# Substitutions in a helical minibinder against bacterial thioredoxin

The starting design is a 64-residue minibinder that lays two helices and an N-terminal loop against bacterial thioredoxin, a small redox protein.

Target sequence: MATLAQLLAGDQPVLVDFSAEWCGPCQMLAPVLKEIAREFSGRLTVITIDVDNPKNQTFAASQGVRSVPTLVLFHRGTPVWRATGYRPAAQLSRELRQQLSAIEHVAQE

Starting design: SSVEDYSPEQLRTHIPGFREMIEELRELGKRPGISERTRASVERLVAHFERIKRAFERKLREAA

The two are predicted to dock like this:
Amino acid sequence: MATLAQLLAGDQPVLVDFSAEWCGPCQMLAPVLKEIAREFSGRLTVITIDVDNPKNQTFAASQGVRSVPTLVLFHRGTPVWRATGYRPAAQLSRELRQQLSAIEHVAQE
Amino acid sequence: SSVEDYSPEQLRTHIPGFREMIEELRELGKRPGISERTRASVERLVAHFERIKRAFERKLREAA
């Protein structure tokens, strides 16, 4: 079973969704993230971190999370992009395609 | 958000948590058979979290 550390250190980029059960916009974002996970299967791992779970509090603090939802994209141990707030799937897909394109270009050099 | 937004109690809570996260990452980097790429990623994550932990420690000292 892959731990958070294993995912963040791996070769495949990871989109981390910082979320809470009380958060309406987080609930709206959940189906968007399912679409994203399907669209980017094999290119991106999507995980959700519950900020109210004590096991996650230090990691959320490390990323400066003050509000939910907050999305952070990691590649090979480095946070390379972040965004706060809800966005529809078409918008998030465009943002992620731009980031993944940049990552893949640098990796080929 | 920034380290400036955390209370002293929050700072005290998170510093040991950072130490634990860093230790877990270092243990991952020592596992036999990990790729060189994975080891390099672990080193970057450790450096990243070490930097954040030091900022929390500095802020806690200033709040004392």
């Amino acid at each position: 079973m892959a731990t958070l550390a294993q995912l963040l250190a791996g070769d495949q980029p990871v989109l981390v969704d910082f979320s809470a059960e009380w958060c309406g916009p987080c609930q709206m974002l959940a189906p968007v993230l399912k679409e994203i996970a399907r669209e980017f299967s094999g290119r991106l791992t999507v995980i959700t971190i519950d900020v109210d779970n004590p096991k996650n509090q230090t990691f959320a603090a490390s990323q400066g999370v003050r509000s939910v939802p907050t999305l952070v994209l990691f590649h090979r141990g480095t946070p390379v992009w972040r965004a706060t707030g809800y966005r529809p799937a078409a918008q998030l897909s465009r943002e992620l395609r731009q980031q993944l394109s940049a990552i893949e270009h640098v990796a080929q050099e | 958000s920034s380290v400036e937004d955390y209370s002293p109690e929050q700072l005290r809570t998170h510093i040991p948590g950072f130490r634990e996260m860093i230790e877990e990452l270092r243990e991952l980097g020592k596992r036999p058979g990990i790729s060189e790429r994975t080891r390099a990623s672990v080193e970057r994550l450790v450096a990243h979290f070490e930097r954040i932990k030091r900022a929390f420690e500095r802020k806690l000292r200033e709040a004392a």

Every structure here is modelled, and each effect on binding is a computed judgement of the interface rather than a measurement.

The binder's loop runs past target Ala61, Gly64 and Arg66, with binder Asp5 forming a salt bridge to that arginine. Helix 1 sets His14, Phe18 and Met21 against the target helix spanning Gln57 to Ser62, then reaches target Ala5 and Gln6. Helix 2 stretches from target Ala9 and Arg76 to target Ser62 and Gln63. Substitutions always refer to the binder, and each candidate is compared with the current lead, initially this design.

## Val42Ala

Val42Ala scores about level with the starting design, which stays the lead. Valine in helix 2 only grazes target Ala9, and alanine does likewise, so the two lost methyl groups probably contribute little.

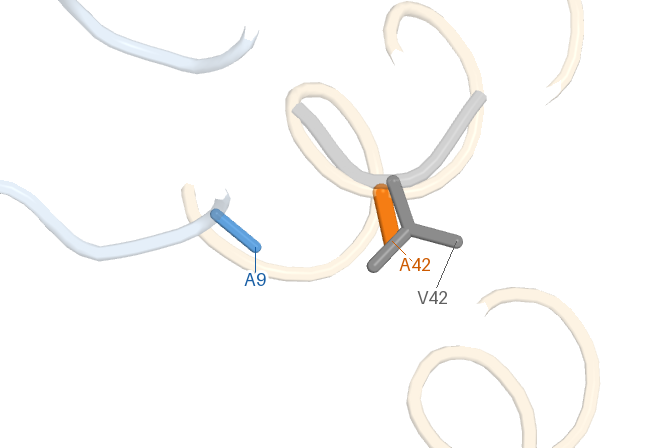
Val42Ala beside target Ala9, with the old side chain in gray, the new one in orange and target residues in blue. Here and below, any dashes link polar atoms that lie close in one sampled model; some don't hold up in repeat predictions, and the text doesn't count them.

## Arg44Met and Phe49Trp

With Arg44Met and Phe49Trp, the modelled interaction gets weaker, and the pair is dropped. In helix 2 of the lead, Arg44 hydrogen-bonds to the backbone of target Arg76, while Phe49 rests on target Phe59 and Ser62. The candidate cannot be placed reliably. Methionine lacks arginine's hydrogen-bond donors and tryptophan may be too bulky, but either could be responsible.

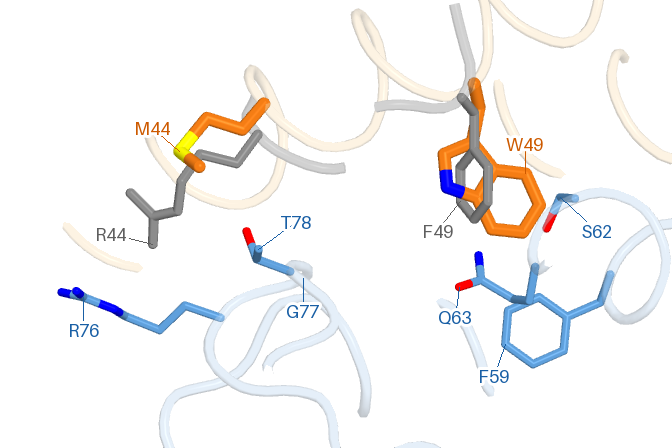
Phe49Trp and Arg44Met with target Phe59, Ser62, Gln63 and Arg76.

## Ser2His, Tyr6Phe and Phe18Leu

Ser2His, Tyr6Phe and Phe18Leu together make a far better predicted binder, which becomes the current lead. In the loop, His2 reaches target Gly64 where serine had no stable partner, and Phe6 keeps tyrosine's contact with target Ala61. In helix 1, the smaller Leu18 holds target Thr58 but gives up Ser62. Binder His14 also gains contact with that threonine. The helix may be settling more closely, though no single substitution can take the credit.

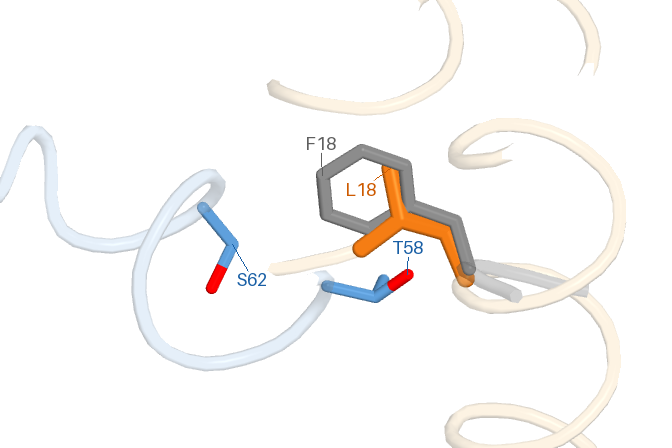
Phe18Leu next to target Thr58 and Ser62.

## Asp5Ala and Phe49Trp

The candidate carrying Asp5Ala and Phe49Trp scores far below the current lead and is set aside. Its position on the target is uncertain. Alanine cannot form the salt bridge from the loop to target Arg66, and tryptophan again enlarges the ring facing target Phe59. Both Trp49 candidates fare poorly, which casts suspicion on it without isolating it.

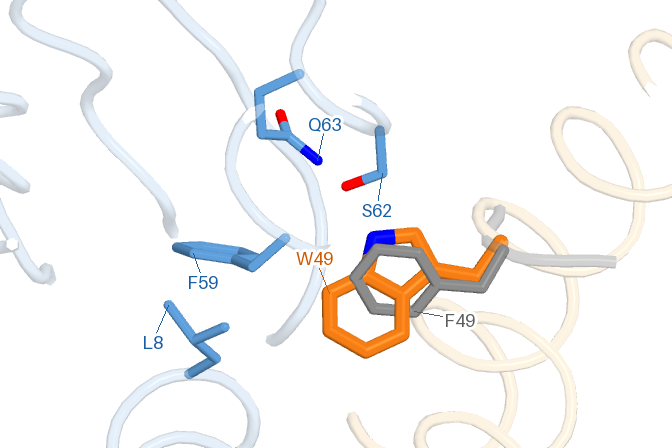
Phe49Trp among target Leu8, Phe59, Ser62 and Gln63.

## His14Asn, Leu25Met and Leu28Phe

Combining His14Asn, Leu25Met and Leu28Phe in helix 1 leaves predicted binding essentially unchanged, so the lead stays. Asn14 keeps histidine's hydrogen bond to target Thr58 but loses its packing against target Gln57, Thr58 and Ala61. Met25 still meets target Ala5, and Phe28 still covers target Ala5 and Gln6. These similar contacts suggest tolerance, although opposing effects could be cancelling.

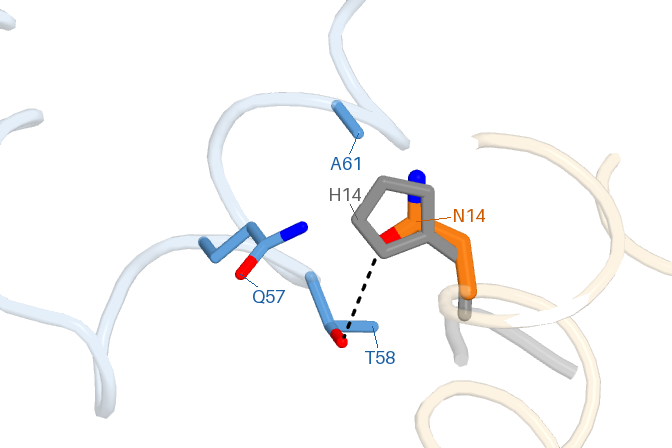
His14Asn facing target Gln57, Thr58 and Ala61.

## Gly17Asp, Met21Asn and Ser41Asp

Gly17Asp, Met21Asn and Ser41Asp are expected to hurt badly as a set and are not kept. In the lead, Gly17 skims target Thr58, Met21 leans on target Phe59, and Ser41 fits against target Ala9 and Arg76, hydrogen-bonding to the arginine's backbone. No dependable binding mode emerges for the candidate. Burying new charges and replacing a greasy side chain with an amide are both plausible costs.

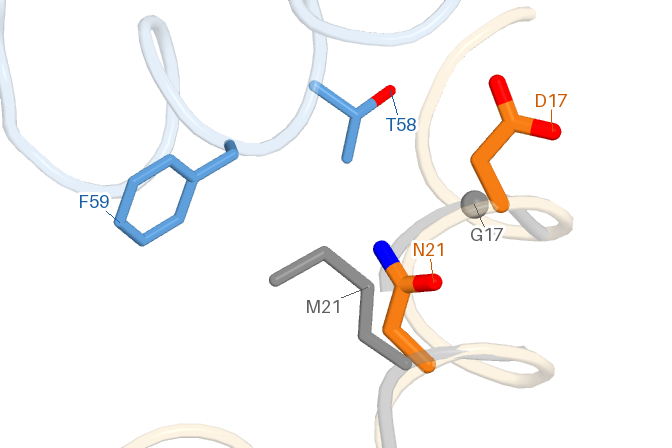
Met21Asn and Gly17Asp near target Thr58 and Phe59, with the variant laid onto the earlier design's pose.

## Val42Leu

Val42Leu scores below the current lead and is discarded. Leucine makes fuller contact with target Ala9 than valine does, while binder Leu45 loses that residue and binder Glu24 loses target Ala5. Since alanine is tolerated at position 42, the longer side chain may be nudging its neighbours away. Added contact need not improve an interface.

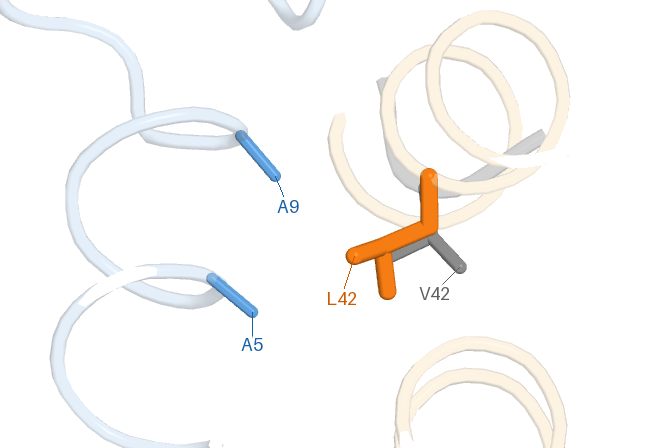
Val42Leu near target Ala5 and Ala9.

## Ile52Leu

Ile52Leu gives a poorer predicted binder, so isoleucine stays. Both isomers touch target Ser62 from helix 2. One turn away, however, binder His48 loses its hydrogen bond to target Gln63 and its contact with target Pro79. The different branching may shift this part of the helix, and a new hydrogen bond from binder Glu24 to target Thr3 apparently does not compensate.

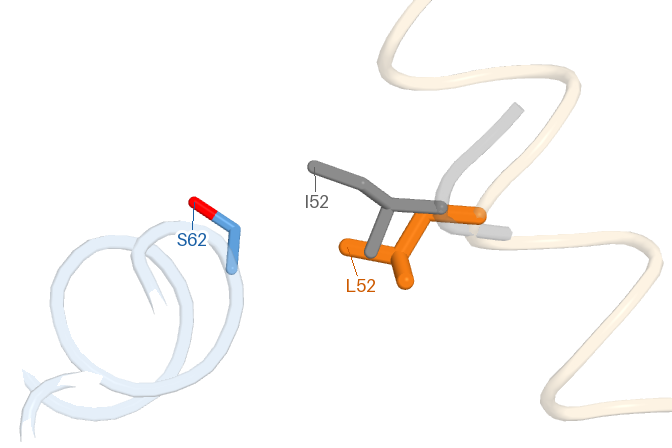
Ile52Leu against target Ser62.

## His14Met

His14Met alone makes the modelled interaction much weaker and is rejected. Histidine nestles against target Gln57, Thr58 and Ala61 and hydrogen-bonds to the threonine; with methionine, the binder finds no convincing placement. Asparagine preserved that bond in an earlier candidate, so a compact polar group probably suits this site better than a flexible nonpolar chain.

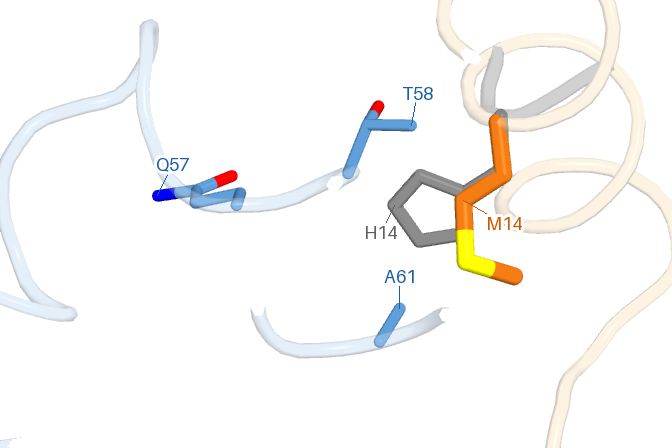
His14Met by target Gln57, Thr58 and Ala61, with the variant laid onto the earlier design's pose.

## Asp5Ser, Leu18Met and Leu28Gly

Asp5Ser, Leu18Met and Leu28Gly jointly score far below the current lead, which is retained. The docking becomes unreliable. Serine removes the charge paired with target Arg66, methionine alters the shape facing target Thr58, and glycine removes the side chain covering target Ala5 and Gln6. Glycine also tends to destabilize helices, so several causes are possible.

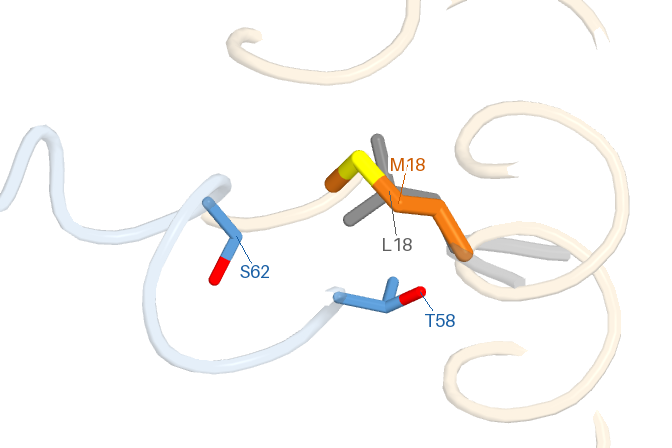
Leu18Met alongside target Thr58 and Ser62.

## Leu18His

Leu18His is a much poorer predicted binder and goes no further. Leucine's packing on target Thr58 gives way to a complex with no well-defined arrangement. The larger phenylalanine docks from this position in the starting design, so histidine's polarity is a likelier problem than its size.

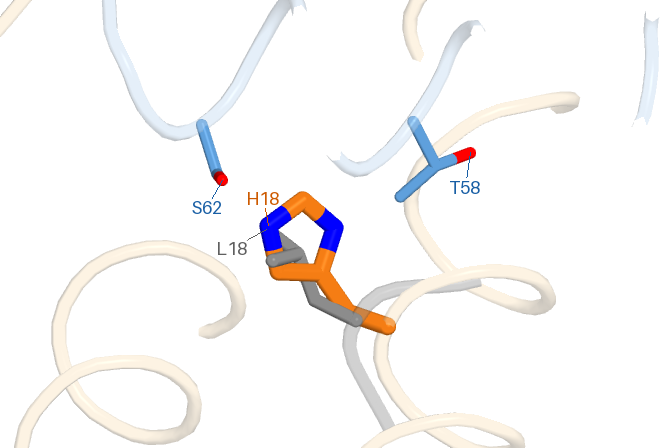
Leu18His close to target Thr58 and Ser62.

## Phe6Tyr, His14Asn and Leu28Phe

Under Phe6Tyr, His14Asn and Leu28Phe, the modelled interaction weakens sharply, and the lead is unchanged. The binder no longer settles reliably, leaving its contacts with target Ala61, Thr58 and Ala5 in doubt. Asn14 and Phe28 were tolerated alongside Met25, so the restored hydroxyl at position 6 is a suspect. Yet Tyr6 docks in the starting design and Met25 is absent here, so the combination may be what matters.

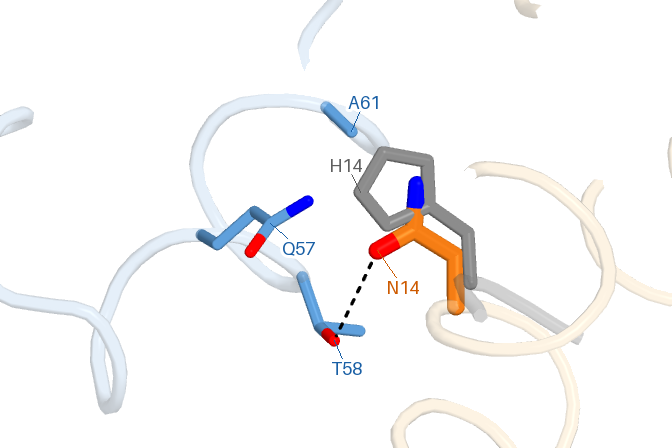
His14Asn with target Gln57, Thr58 and Ala61.

## Leu18Met and Leu45Tyr

Pairing Leu18Met with Leu45Tyr is expected to hurt greatly, and neither is adopted. Leu45 in helix 2 normally fits among target Leu8, Ala9 and Gly77, a spot that may be too tight for a large ring with a hydroxyl. The candidate has no trustworthy pose, and Met18, replacing the leucine on target Thr58, may share the blame.

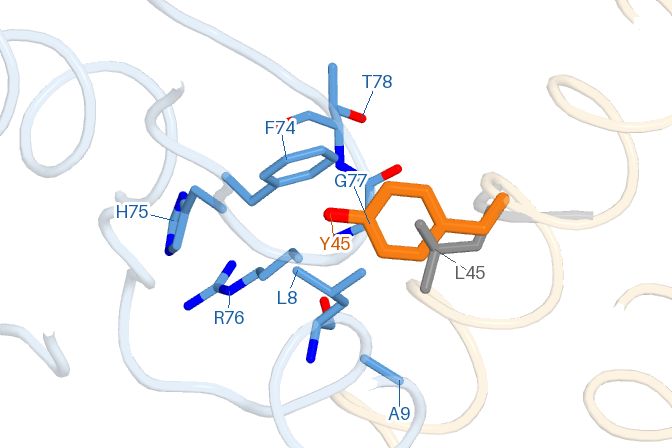
Leu45Tyr near target Leu8, Ala9 and Gly77, with the variant laid onto the earlier design's pose.

## His2Tyr and Glu24His

His2Tyr with Glu24His scores below the current lead and is not carried forward. Tyr2 trades histidine's contact with target Gly64 for a broad patch comprising target Trp22, Val51, Arg66, Ser67 and Val68. Meanwhile, His24 in helix 1 loses glutamate's contact with target Ala5, and binder Asp5 stops packing against target Arg66. Reaching the new patch may strain the loop, but the two effects cannot be separated.

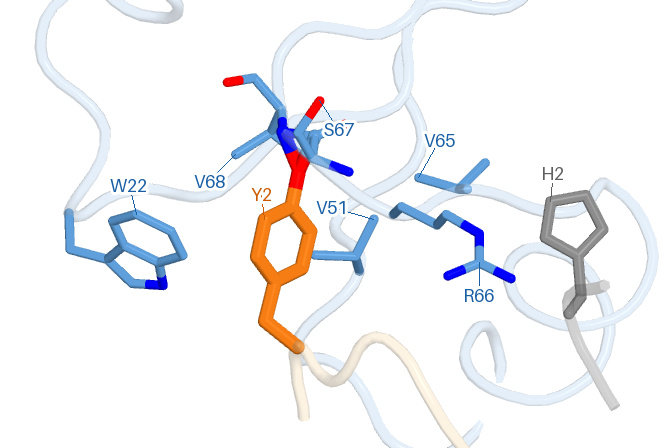
His2Tyr near target Trp22, Val51, Arg66, Ser67 and Val68, with the old binder laid onto the new pose.

## Leu45Asn and Phe49Gln

Leu45Asn and Phe49Gln produce a far poorer predicted binder, so the lead stands. The original side chains form a hydrophobic stripe on helix 2, covering target Leu8, Ala9, Phe59 and Ser62. With amides in their place, no clear binding mode is found, probably because this largely nonpolar surface offers little to replace their hydrogen bonds with water.

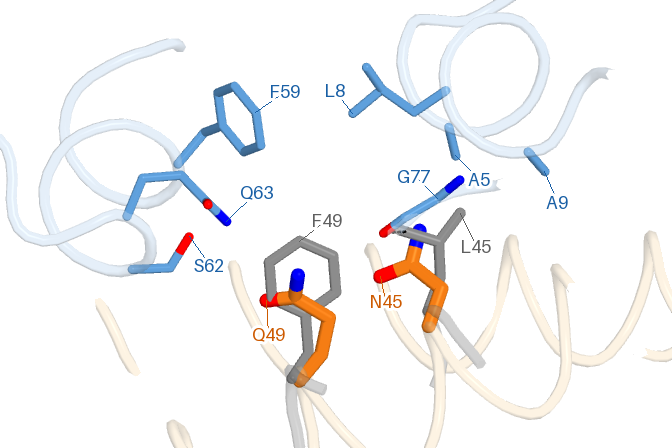
Leu45Asn and Phe49Gln opposite target Leu8, Ala9, Phe59 and Ser62.

## Pro16Ala

Pro16Ala scores above the current lead and replaces it. Neither residue has a lasting contact with the target. Elsewhere, binder Glu24 gains a hydrogen bond to target Thr3, while binder Asp5 loses its packing and salt bridge with target Arg66. These exchanges do not clearly explain the gain. Alanine restores a backbone hydrogen-bond donor and may make helix 1 more regular.

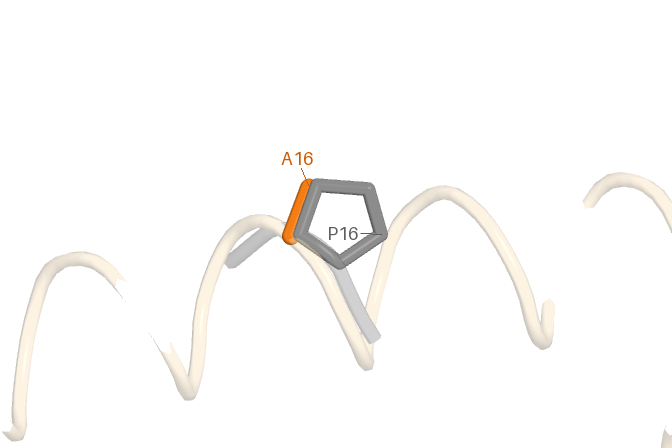
Pro16Ala, with no target residue close enough to be drawn.

## Arg37His, Thr38Leu and Phe49Ile

The modelled interaction gets far weaker with Arg37His, Thr38Leu and Phe49Ile, and the Ala16 design remains the lead. In that design, Arg37 lies against target Arg76 despite their like charges, and Thr38 brushes target Ala9 and Asp11. The candidate's placement is unresolved. Any relief of repulsion may be outweighed by crowding at position 38 or by losing the aromatic ring against target Phe59.

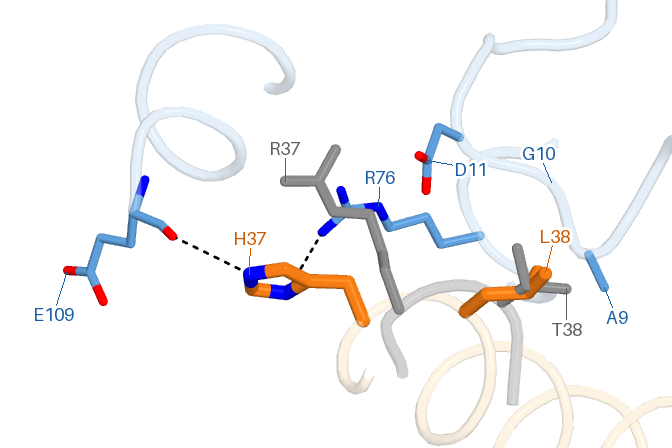
Arg37His and Thr38Leu near target Ala9, Asp11 and Arg76.

## Leu25Ile and Ala63Leu

Leu25Ile and Ala63Leu together are expected to help, and this candidate becomes the lead. Ile25 touches target Ala5 more lightly than leucine did, and position 63, at the end of helix 2, stays clear of the target. Binder Ser1 gains a backbone hydrogen bond to target Val65, binder His2 meets target Arg66, and binder Met21 reaches target Thr58, while binder Glu24 loses its contacts. The benefit seems indirect and cannot be assigned to either substitution.

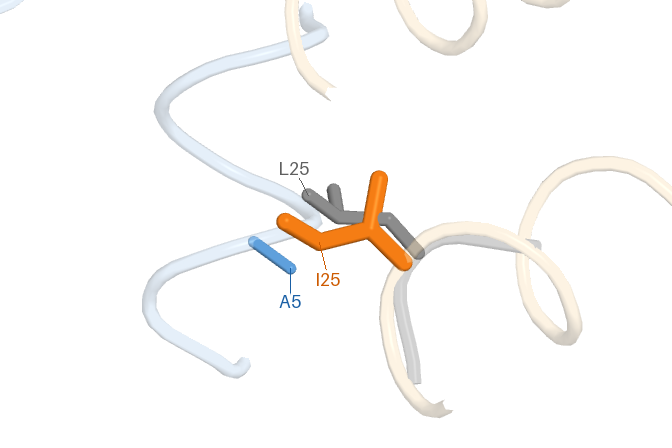
Leu25Ile beside target Ala5.

## The final design

The best design overall carries Ser2His, Tyr6Phe, Pro16Ala, Phe18Leu, Leu25Ile and Ala63Leu. It is a far better predicted binder than the starting design, with a confidently modelled interface that includes the salt bridge from binder Asp5 to target Arg66.

Final sequence: SHVEDFSPEQLRTHIAGLREMIEEIRELGKRPGISERTRASVERLVAHFERIKRAFERKLRELA

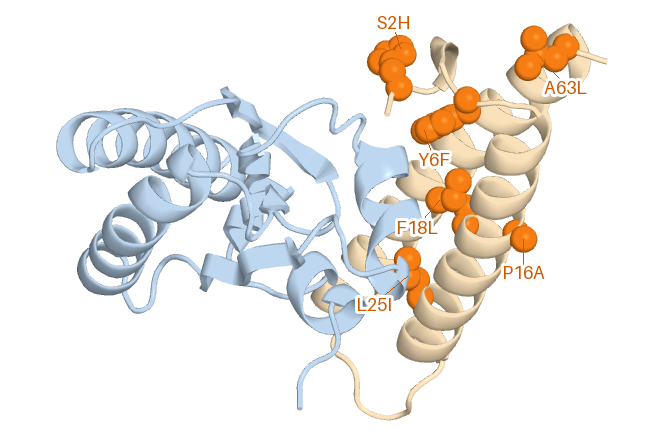
The whole final complex, with the target in pale blue, the binder in pale orange and side chains that differ from the start as orange spheres.

## What this target wants from a binder

The predictions favor a hydrophobic centre: binder Leu18 and Met21 against target Thr58 and Phe59, Leu45 against target Leu8 and Gly77, and Phe49 and Ile52 around target Ser62. Binder Phe6 and Leu28 extend this cover to target Ala61 and Ala5.

Around that centre, they favor well-placed polar groups. Binder His14 hydrogen-bonds to target Thr58, His48 to target Gln63, and Arg44 to the backbone of target Arg76. The binder's loop follows target Val65 and Arg66, though one improved lead does without the salt bridge there. Away from the interface, alanine is preferred to proline at binder position 16.

The clearest things to avoid, each computed to hurt on its own, are methionine at binder position 14, histidine at 18, and leucine at 42 or 52. Combined substitutions also argue, less directly, against replacing Phe49, putting polar or bulky residues at 45, and adding charge at 17 or 41. Overall, the predictions favor side chains that preserve the fit of both helices over those that merely touch more of the target.